The target was a cupin type-2 domain-containing protein from bacteria, possibly one domain of a longer chain: MKNLFDKKNIDWSKEISEILATGSNVRVERIVSTGQSSPKDFWYDQEEFEWVCVIQGEGIIDWADGARRTLKVGDWVLISPHEKHRVSSTTKEPPCIWLAFFWKE
The starting binder was a nanobody, numbered here sequentially from its first residue: QVQLVESGGGLVQAGGSLRLSCAASGSLSSFKLVGWYRQAPGKQRDFLAVIFRGGSTTYADSVKGRFTISRDNAKNTAYLQMNSLKVEDTAVYYCAADYLYGFDMAYWGQGTQVTVSS

Predicted structure:
């Protein structure tokens, strides 16, 4: 039985991403952060839609327009293509676990 | 596995230009992002520029307007054009890349030294 809360594949020195499923235009990732965040001035500008949920811990997403969302367990956001964003904070104890869906139309 | 090798570093006078190259041993086009970073002695590694597979770019404020990131997927090479160089740009420059949109880059080059003299 596979479980999103599985404590395997935790690295306290770096973020670990695991692909859970893929399709022609979609992928599903489980991402475990242990306090990591985007470097200063770094902004994602991606081709894909991203639906992302926090299932453990907390994470903070900033948008280039100044918007900011603190995601607690069960919170989610939809990020549209080319919507510039970054992760400014993740919890270390407990590790922040993200479930993310990336797709293109 | 994939190796990244930087070249093009060296000594240059302030106000000058350099172009750094980052050769990938595998397919560069497979990476979701390719970036450039630098580390001056006694300082933390700083983000400079990133190019995404779709062509979008983002720059650190400290280099915006002076540095340009690009890539040539046919040559499996990414570039950093550095203009109007300043003494404070002296650092080891690193190429980095990743197949995923994580905050940590999965692949790093060994670095190339850039020294800017007054």
């Amino acid at each position: 039985m596979k479980n999103l809360f599985d404590k395997k594949n935790i690295d306290w020195s770096k973020e670990i991403s695991e692909i859970l499923a893929t399709g022609s235009n979609v992928r599903v990732e489980r991402i475990v952060s242990t306090g990591q965040s985007s470097p200063k001035d770094f902004w994602y500008d991606q081709e894909e839609f991203e639906w992302v949920c926090v299932i453990q811990g907390e994470g903070i997403i900033d948008w280039a327009d100044g918007a900011r969302r603190t995601l607690k367990v069960g919170d989610w956001v939809l990020i549209s293509p080319h919507e510039k964003h970054r992760v400014s904070s993740t919890t270390k104890e407990p590790p922040c676990i993200w479930l993310a869906f990336f797709w293109k139309e | 596995q994939v190796q990244l090798v930087e070249s093009g570093g060296g000594l240059v006078q302030a106000g000058g230009s350099l172009r750094l190259s980052c050769a990938a041993s595998g397919s560069l086009s497979s990476f979701k992002l390719v970036g450039w970073y630098r580390q001056a002695p006694g300082k933390q590694r700083d983000f400079l520029a990133v190019i995404f597979r779709g062509g979008s770019t983002t720059y650190a404020d400290s280099v915006k307007g002076r540095f340009t990131i690009s890539r040539d997927n046919a040559k499996n090479t990414a570039y950093l054009q550095m203009n109007s160089l300043k003494v404070e740009d002296t650092a080891v420059y690193y190429c980095a890349a990743d197949y995923l949109y994580g905050f940590d880059m999965a692949y790093w080059g060994q670095g190339t030294q850039v020294t800017v003299s007054s």
Every structure and every effect described below was computed, resting on how a structure prediction model judged the interface, and none of it was measured.

The first variant carried L100R, in CDR3. It ranked about level with the starting design, which therefore stayed the reference. Leu100 had packed against the target's Ile19 and Glu29; Arg100 gave up both and lay against the target's Ser17 instead. A long, charged side chain was evidently tolerated here, perhaps because one modest contact replaced another.

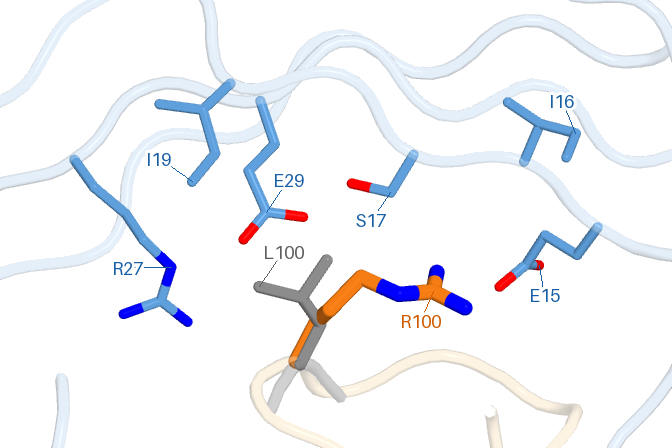
L100R, with the old side chain in gray, the new one in orange and the target's residues, including Ser17, Ile19 and Glu29, in blue. Here and below, any dashes link polar atoms that lie close in one sampled model; the text follows the consensus of the predictions, so the two can differ.

Next came L33W, in CDR1. The substitution was predicted to be neutral, and the reference did not change. Leu33 had made only marginal contact with the target's Phe42, whereas Trp33 packed firmly on it, and the binder's Phe52 picked up contacts with the target's Phe42 and Trp43. The extra aromatic surface brought no predicted gain, and the contacts don't say why.

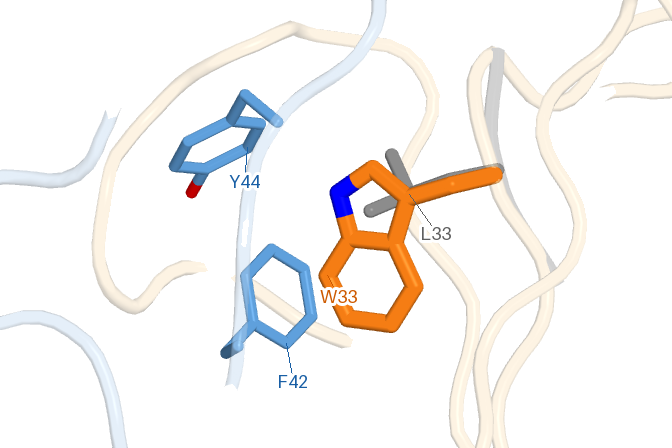
L33W beside the target's Phe42 and Tyr44.

The third variant joined two CDR2 substitutions, R53S/T58N. It ranked far higher than the reference and replaced it, so both changes were carried forward. Arg53 had only grazed the target's Glu47, and Ser53 did no more. Thr58 had packed on the target's Trp43 while its side chain hydrogen-bonded to that residue's backbone; Asn58 kept the packing but lost the hydrogen bond. The contacts therefore don't explain the large gain, and neither substitution can be credited alone.

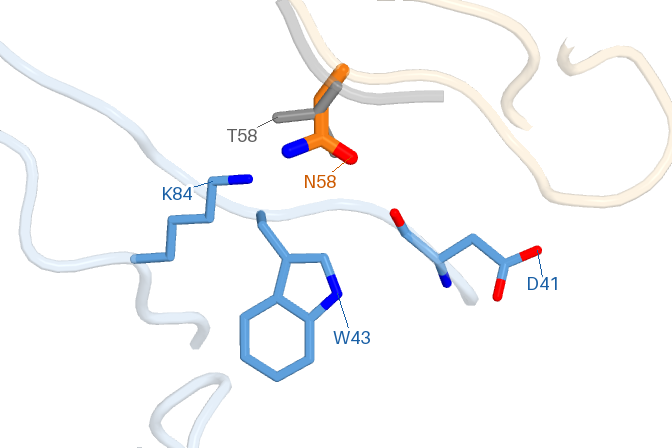
T58N, with the target's Asp41, Trp43 and Lys84.

S53R/D104N put arginine back at position 53 and changed an acid in CDR3 to its amide. This variant ranked far lower, and the reference stood. Arg53 again only brushed the target's Glu47. Asp104 had used its side chain to hydrogen-bond to the backbone of the target's Glu15; Asn104 packed on the target's Lys14 instead, and the binder's Leu100 lost its contact with the target's Glu29. Losing that hydrogen bond may have contributed, but the two changes were not separated.

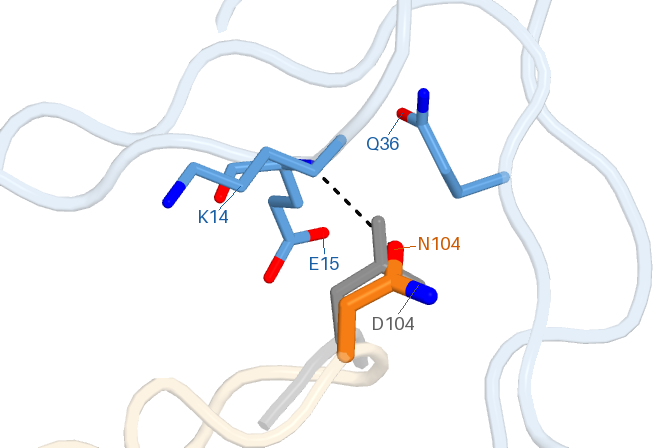
D104N, with the target's Lys14, Glu15 and Gln36.

F52L/D104T paired a CDR2 change with another at position 104. Together they were predicted to be severely damaging, so the reference was kept. Phe52 had packed on the target's Tyr44 and Asp45, and Asp104 had held the backbone of the target's Glu15. The model could not place the variant reliably, leaving no new contacts to read. Loss of the aromatic ring, of the acid, or of both could be responsible.

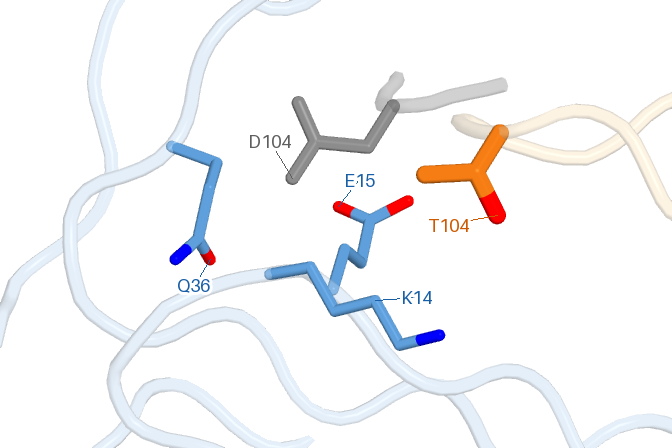
D104T, with the target's Lys14, Glu15 and Gln36.

With F52Y/G102Y, an aromatic ring was kept at position 52 and another was added in CDR3. The variant ranked worse, and the reference remained in place. Tyr52 still packed on the target's Tyr44 and Asp45, and its side chain gained a hydrogen bond to the backbone of the target's Trp43. Tyr102 kept the glycine's backbone hydrogen bond to the target's Tyr44 and added packing on the target's Ser17. On contacts alone this looks like an improvement, so the lower rank is unexplained.

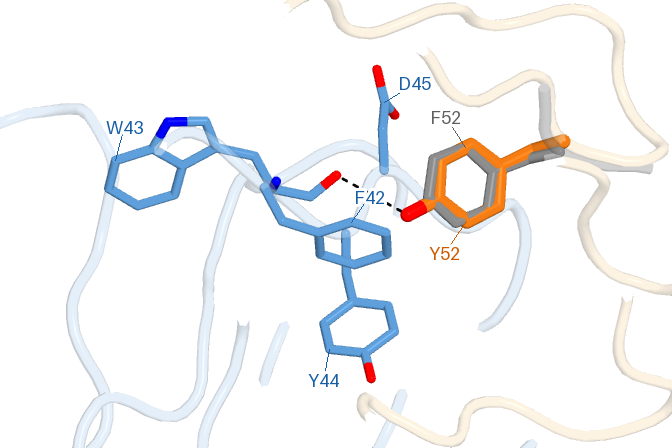
F52Y, with the target's Phe42, Trp43, Tyr44 and Asp45.

F52L/Y101P removed an aromatic ring from each of two loops, CDR2 and CDR3. It ranked far worse and was not adopted. Tyr101 had packed on the target's Tyr44, Gln46, Glu48 and Phe102, with a side-chain hydrogen bond to Glu48 and a backbone one to Tyr44. No dependable pose emerged for the variant. Proline can offer neither tyrosine's hydroxyl nor its ring, which probably hurt, but Leu52 may have done harm as well.

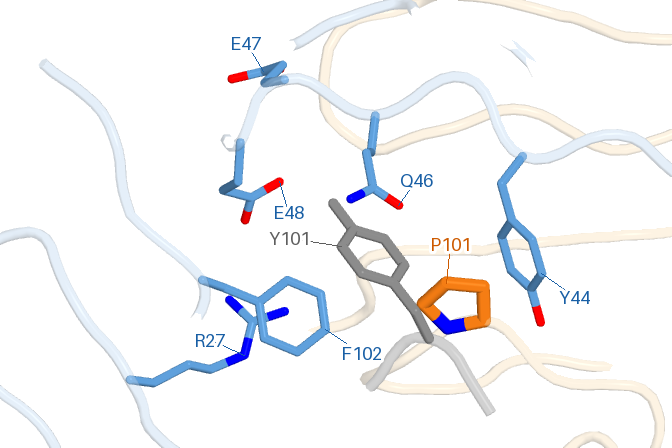
Y101P laid onto the earlier design's pose, with the target's Tyr44, Gln46, Glu48 and Phe102 among the residues drawn.

L33V/G102D trimmed a CDR1 side chain and placed an acid in CDR3. The pair was predicted to be tolerated, at about the same rank, and the reference was unchanged. Val33 merely skimmed the target's Phe42, on which Leu33 had packed. Asp102 sat near two acids of the target, Glu15 and Glu29, but hydrogen-bonded to the target's Ser17 and kept the backbone bond to Tyr44. That new bond may have offset the unfavorable like charges.

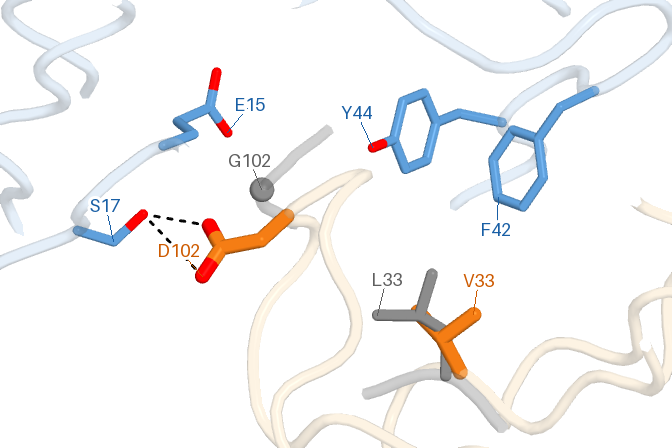
G102D and L33V, with the target's Glu15, Ser17, Phe42 and Tyr44.

Y101Q replaced the CDR3 tyrosine with a polar, uncharged side chain. The variant ranked level with the reference, which was retained. Gln101 still packed on the target's Tyr44, Gln46 and Phe102 and hydrogen-bonded to Gln46, but it lost the bond to the target's Glu48 and the backbone bond to Tyr44. Glutamine, which is neutral and fairly long, seems to have preserved enough of the tyrosine's contacts.

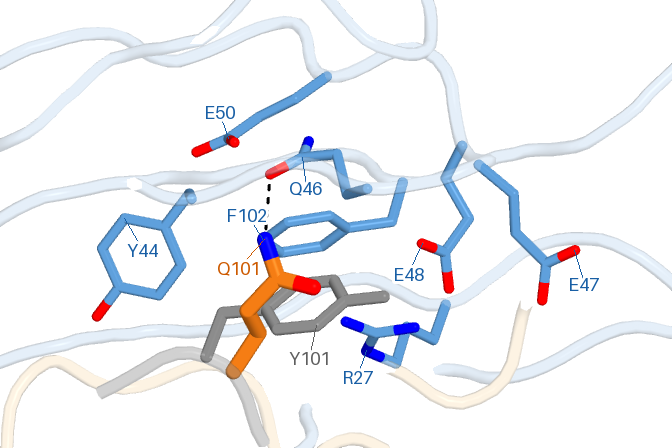
Y101Q, with the target's Tyr44, Gln46, Glu48 and Phe102 among the residues drawn.

G54H/Y101D altered CDR2 and CDR3 together. It ranked far lower, leaving the reference as it was. His54 packed on the target's Gln46 and Glu47 and hydrogen-bonded through its side chain to the backbone of Asp45, where Gly54 had offered only a backbone bond to Glu47. Asp101 formed a salt bridge with the target's Arg27 but lay close to the target's Glu29 and Glu48 and kept only Phe102 of the tyrosine's packing. Repulsion between acids is a plausible cause, though His54 was not tested separately.

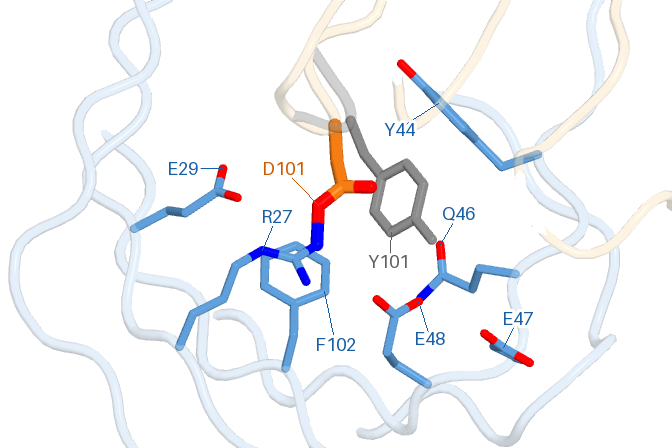
Y101D, with the target's Arg27, Glu29, Glu48 and Phe102 among the residues drawn.

V50P was a single substitution in CDR2. It was predicted to be highly damaging, and the reference held. Val50 had packed on the target's Phe42, a contact between two nonpolar side chains. The variant had no trustworthy pose. Since proline is also nonpolar, its rigid ring, rather than a loss of greasiness, may have been the problem.

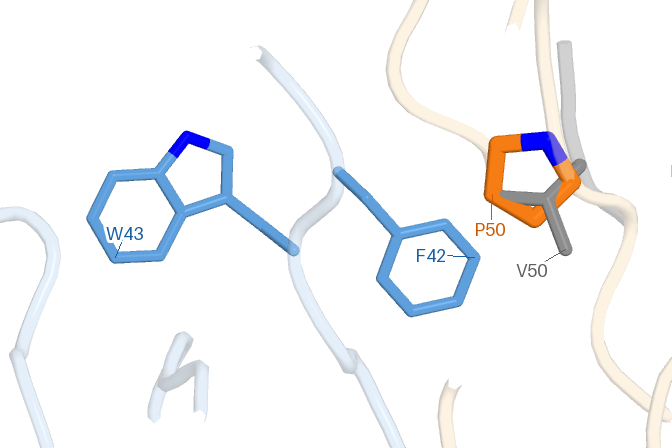
V50P laid onto the earlier design's pose, with the target's Phe42 and Trp43.

F103L exchanged an aromatic CDR3 side chain for a smaller aliphatic one. This variant ranked far better and became the new reference. Phe103 had packed on the target's Glu15, Ser37, Tyr44, Val87 and Trp98. Leu103 kept all of these except Trp98 and added Gln36, while its backbone bond to Glu15 stayed and the one to Tyr44 went. The binder's Gly54 also lost its backbone bond to the target's Glu47. With fewer hydrogen bonds overall, the gain probably reflects a better fit for a compact nonpolar side chain.

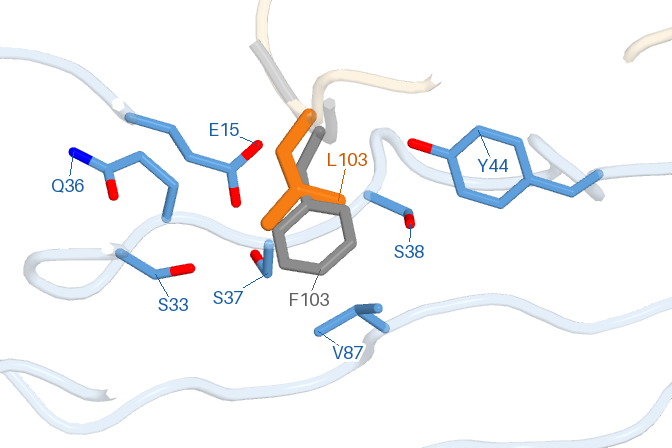
F103L, with the target's Glu15, Gln36, Ser37, Tyr44 and Val87 among the residues drawn.

Y101L/L103N reversed the character of two CDR3 positions, making one greasy and the other polar. The result ranked far worse, and the reference was kept. Leu101 packed only on the target's Gln46 and Phe102, losing Tyr44 and the hydrogen bond to Glu48. Asn103 hydrogen-bonded to the target's Glu15, Ser38 and Tyr44 but gave up packing on Gln36, Tyr44 and Val87. Polar bonds apparently did not repay the lost packing, though the two effects cannot be divided.

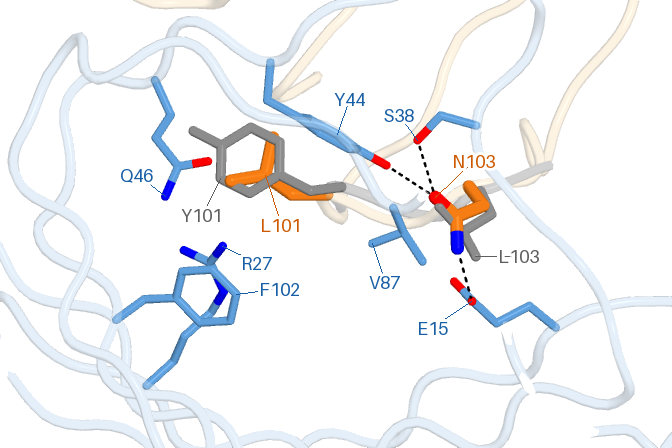
L103N and Y101L, with the target's Glu15, Ser38, Tyr44, Gln46, Val87 and Phe102 among the residues drawn.

S53H/Y59D changed two CDR2 residues at the margin of the interface. The pair ranked far lower and was set aside. Neither Ser53 nor His53 had a lasting contact with the target, and Tyr59 had only grazed the target's Asp41. Elsewhere, the binder's Leu33 lost its packing on the target's Phe42, and Ala60 lost its packing on Asp41. An added acid near Asp41 may have been unwelcome, but His53 could equally have contributed.

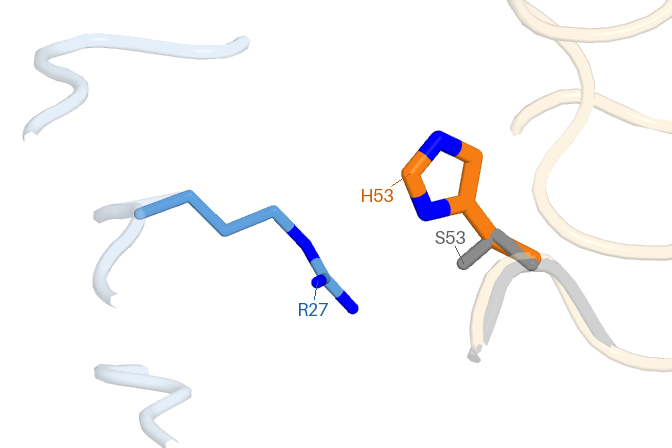
S53H, with the old binder laid onto the new pose and the target's Arg27 drawn.

Y101R tested a positive charge at the CDR3 tyrosine. It ranked worse than the reference, which stayed in place. Arg101 made a salt bridge with the target's Glu50 and still packed on Tyr44 and Phe102, but it lost the contacts with Gln46 and Glu48, including the hydrogen bond to Glu48. The new charge pairing seems not to have compensated.

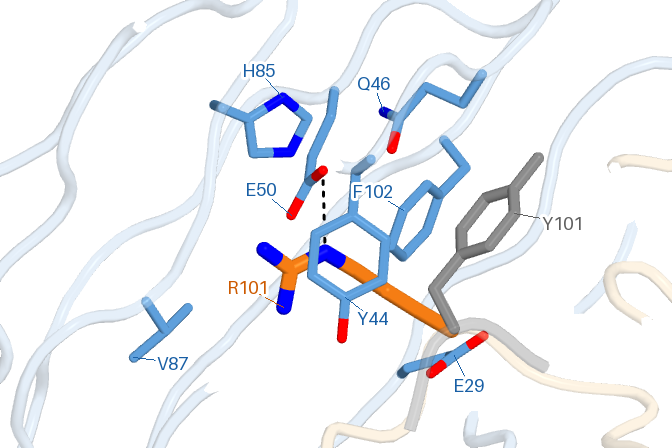
Y101R, with the target's Tyr44, Gln46, Glu50 and Phe102 among the residues drawn.

S53P returned to the CDR2 position where serine had no steady partner. Alone, it was predicted to be strongly damaging, and the reference was unchanged. Pro53 glanced against the target's Glu47, and the binder's Leu33 gained packing on the target's Tyr44. Nothing in these contacts accounts for the drop; proline's rigidity may have disturbed the loop.

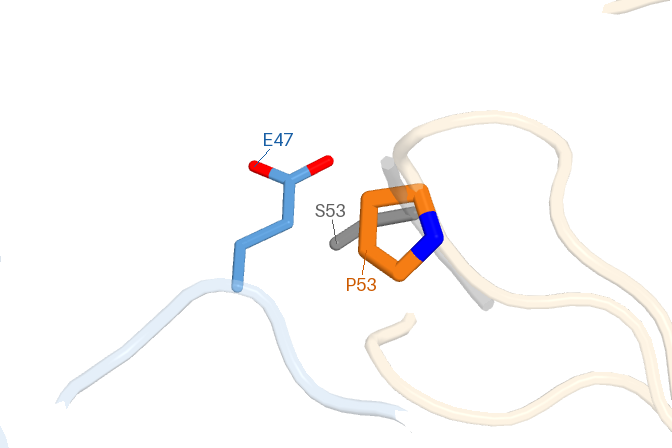
S53P, with the target's Glu47.

F31L/G102R combined a CDR1 change with a CDR3 one. The variant ranked better and became the reference, carrying both substitutions forward. Residue 31 had no steady contact with the target before or after. Arg102 kept the backbone bond to the target's Tyr44 and added packing on Ser17, while the binder's Leu100 gained packing on the target's Arg27. A positive charge may suit a site near the target's acids, but F31L was never isolated from it.

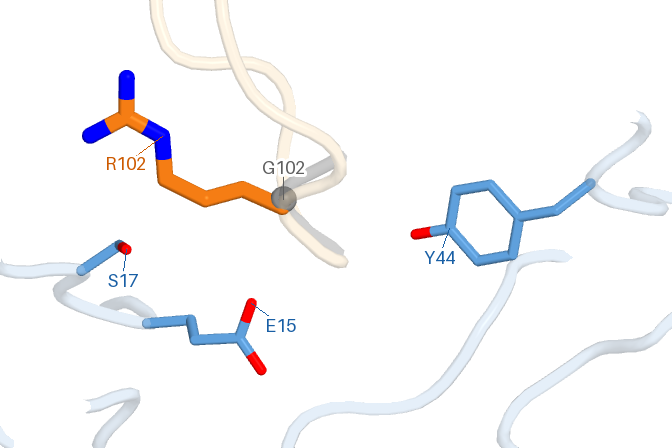
G102R, with the target's Glu15, Ser17 and Tyr44.

F52K replaced the CDR2 aromatic with a flexible, charged side chain. It ranked far lower, and the reference was not displaced. Phe52 had packed on the target's Tyr44 and Asp45; the variant could not be positioned with any confidence. Lysine could pair with an acid, but it cannot supply the aromatic surface that faced Tyr44, which is the likelier reason for the loss.

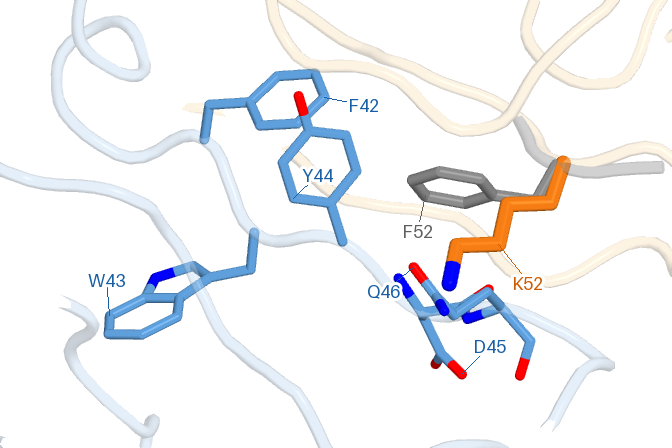
F52K laid onto the earlier design's pose, with the target's Phe42, Trp43, Tyr44 and Asp45 among the residues drawn.

The best design overall was the F31L/G102R variant, which also carried R53S, T58N and F103L. It ranked far higher than the starting nanobody, with a confidently predicted interface: QVQLVESGGGLVQAGGSLRLSCAASGSLSSLKLVGWYRQAPGKQRDFLAVIFSGGSTNYADSVKGRFTISRDNAKNTAYLQMNSLKVEDTAVYYCAADYLYRLDMAYWGQGTQVTVSS

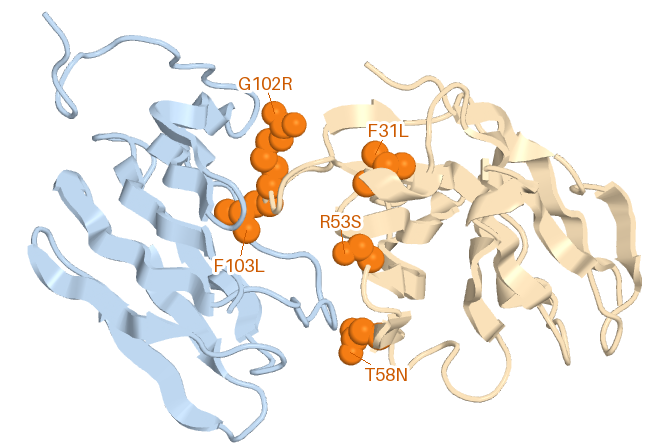
The whole final complex, with the target in pale blue, the binder in pale orange and the side chains that differ from the start as orange spheres.

For this target, the predictions favor a binder that places nonpolar and aromatic side chains against the stretch from Pro39 to Gln46, with CDR3 reaching Glu15 and Val87. Position 52 should stay aromatic: lysine alone was heavily penalized, and leucine failed in both pairs that contained it. Phenylalanine remains the safest choice, since tyrosine came only in a pair that ranked worse. Position 50 wants a small nonpolar residue such as valine, not proline.

Position 101 favors a neutral side chain that can both pack and hydrogen-bond. Tyrosine served well and glutamine matched it, while arginine was worse; aspartate, leucine and proline appeared only in failing pairs. At position 103, compact, nonpolar leucine is the clearest single gain, and asparagine fared badly in its one pairing. Asp104 is best left alone, although neither replacement was tested by itself.

Other positions are more forgiving. Position 33 accepted tryptophan, and position 100 accepted arginine. Position 102 took aspartate without loss and arginine with a gain, each alongside another change. Serine at 53 and asparagine at 58 are worth keeping as a pair, for reasons the contacts don't reveal, and proline at 53 should be avoided. Above all, the predictions caution against trading well-packed surface for a new charge or hydrogen bond: several variants gained such a contact and still ranked lower.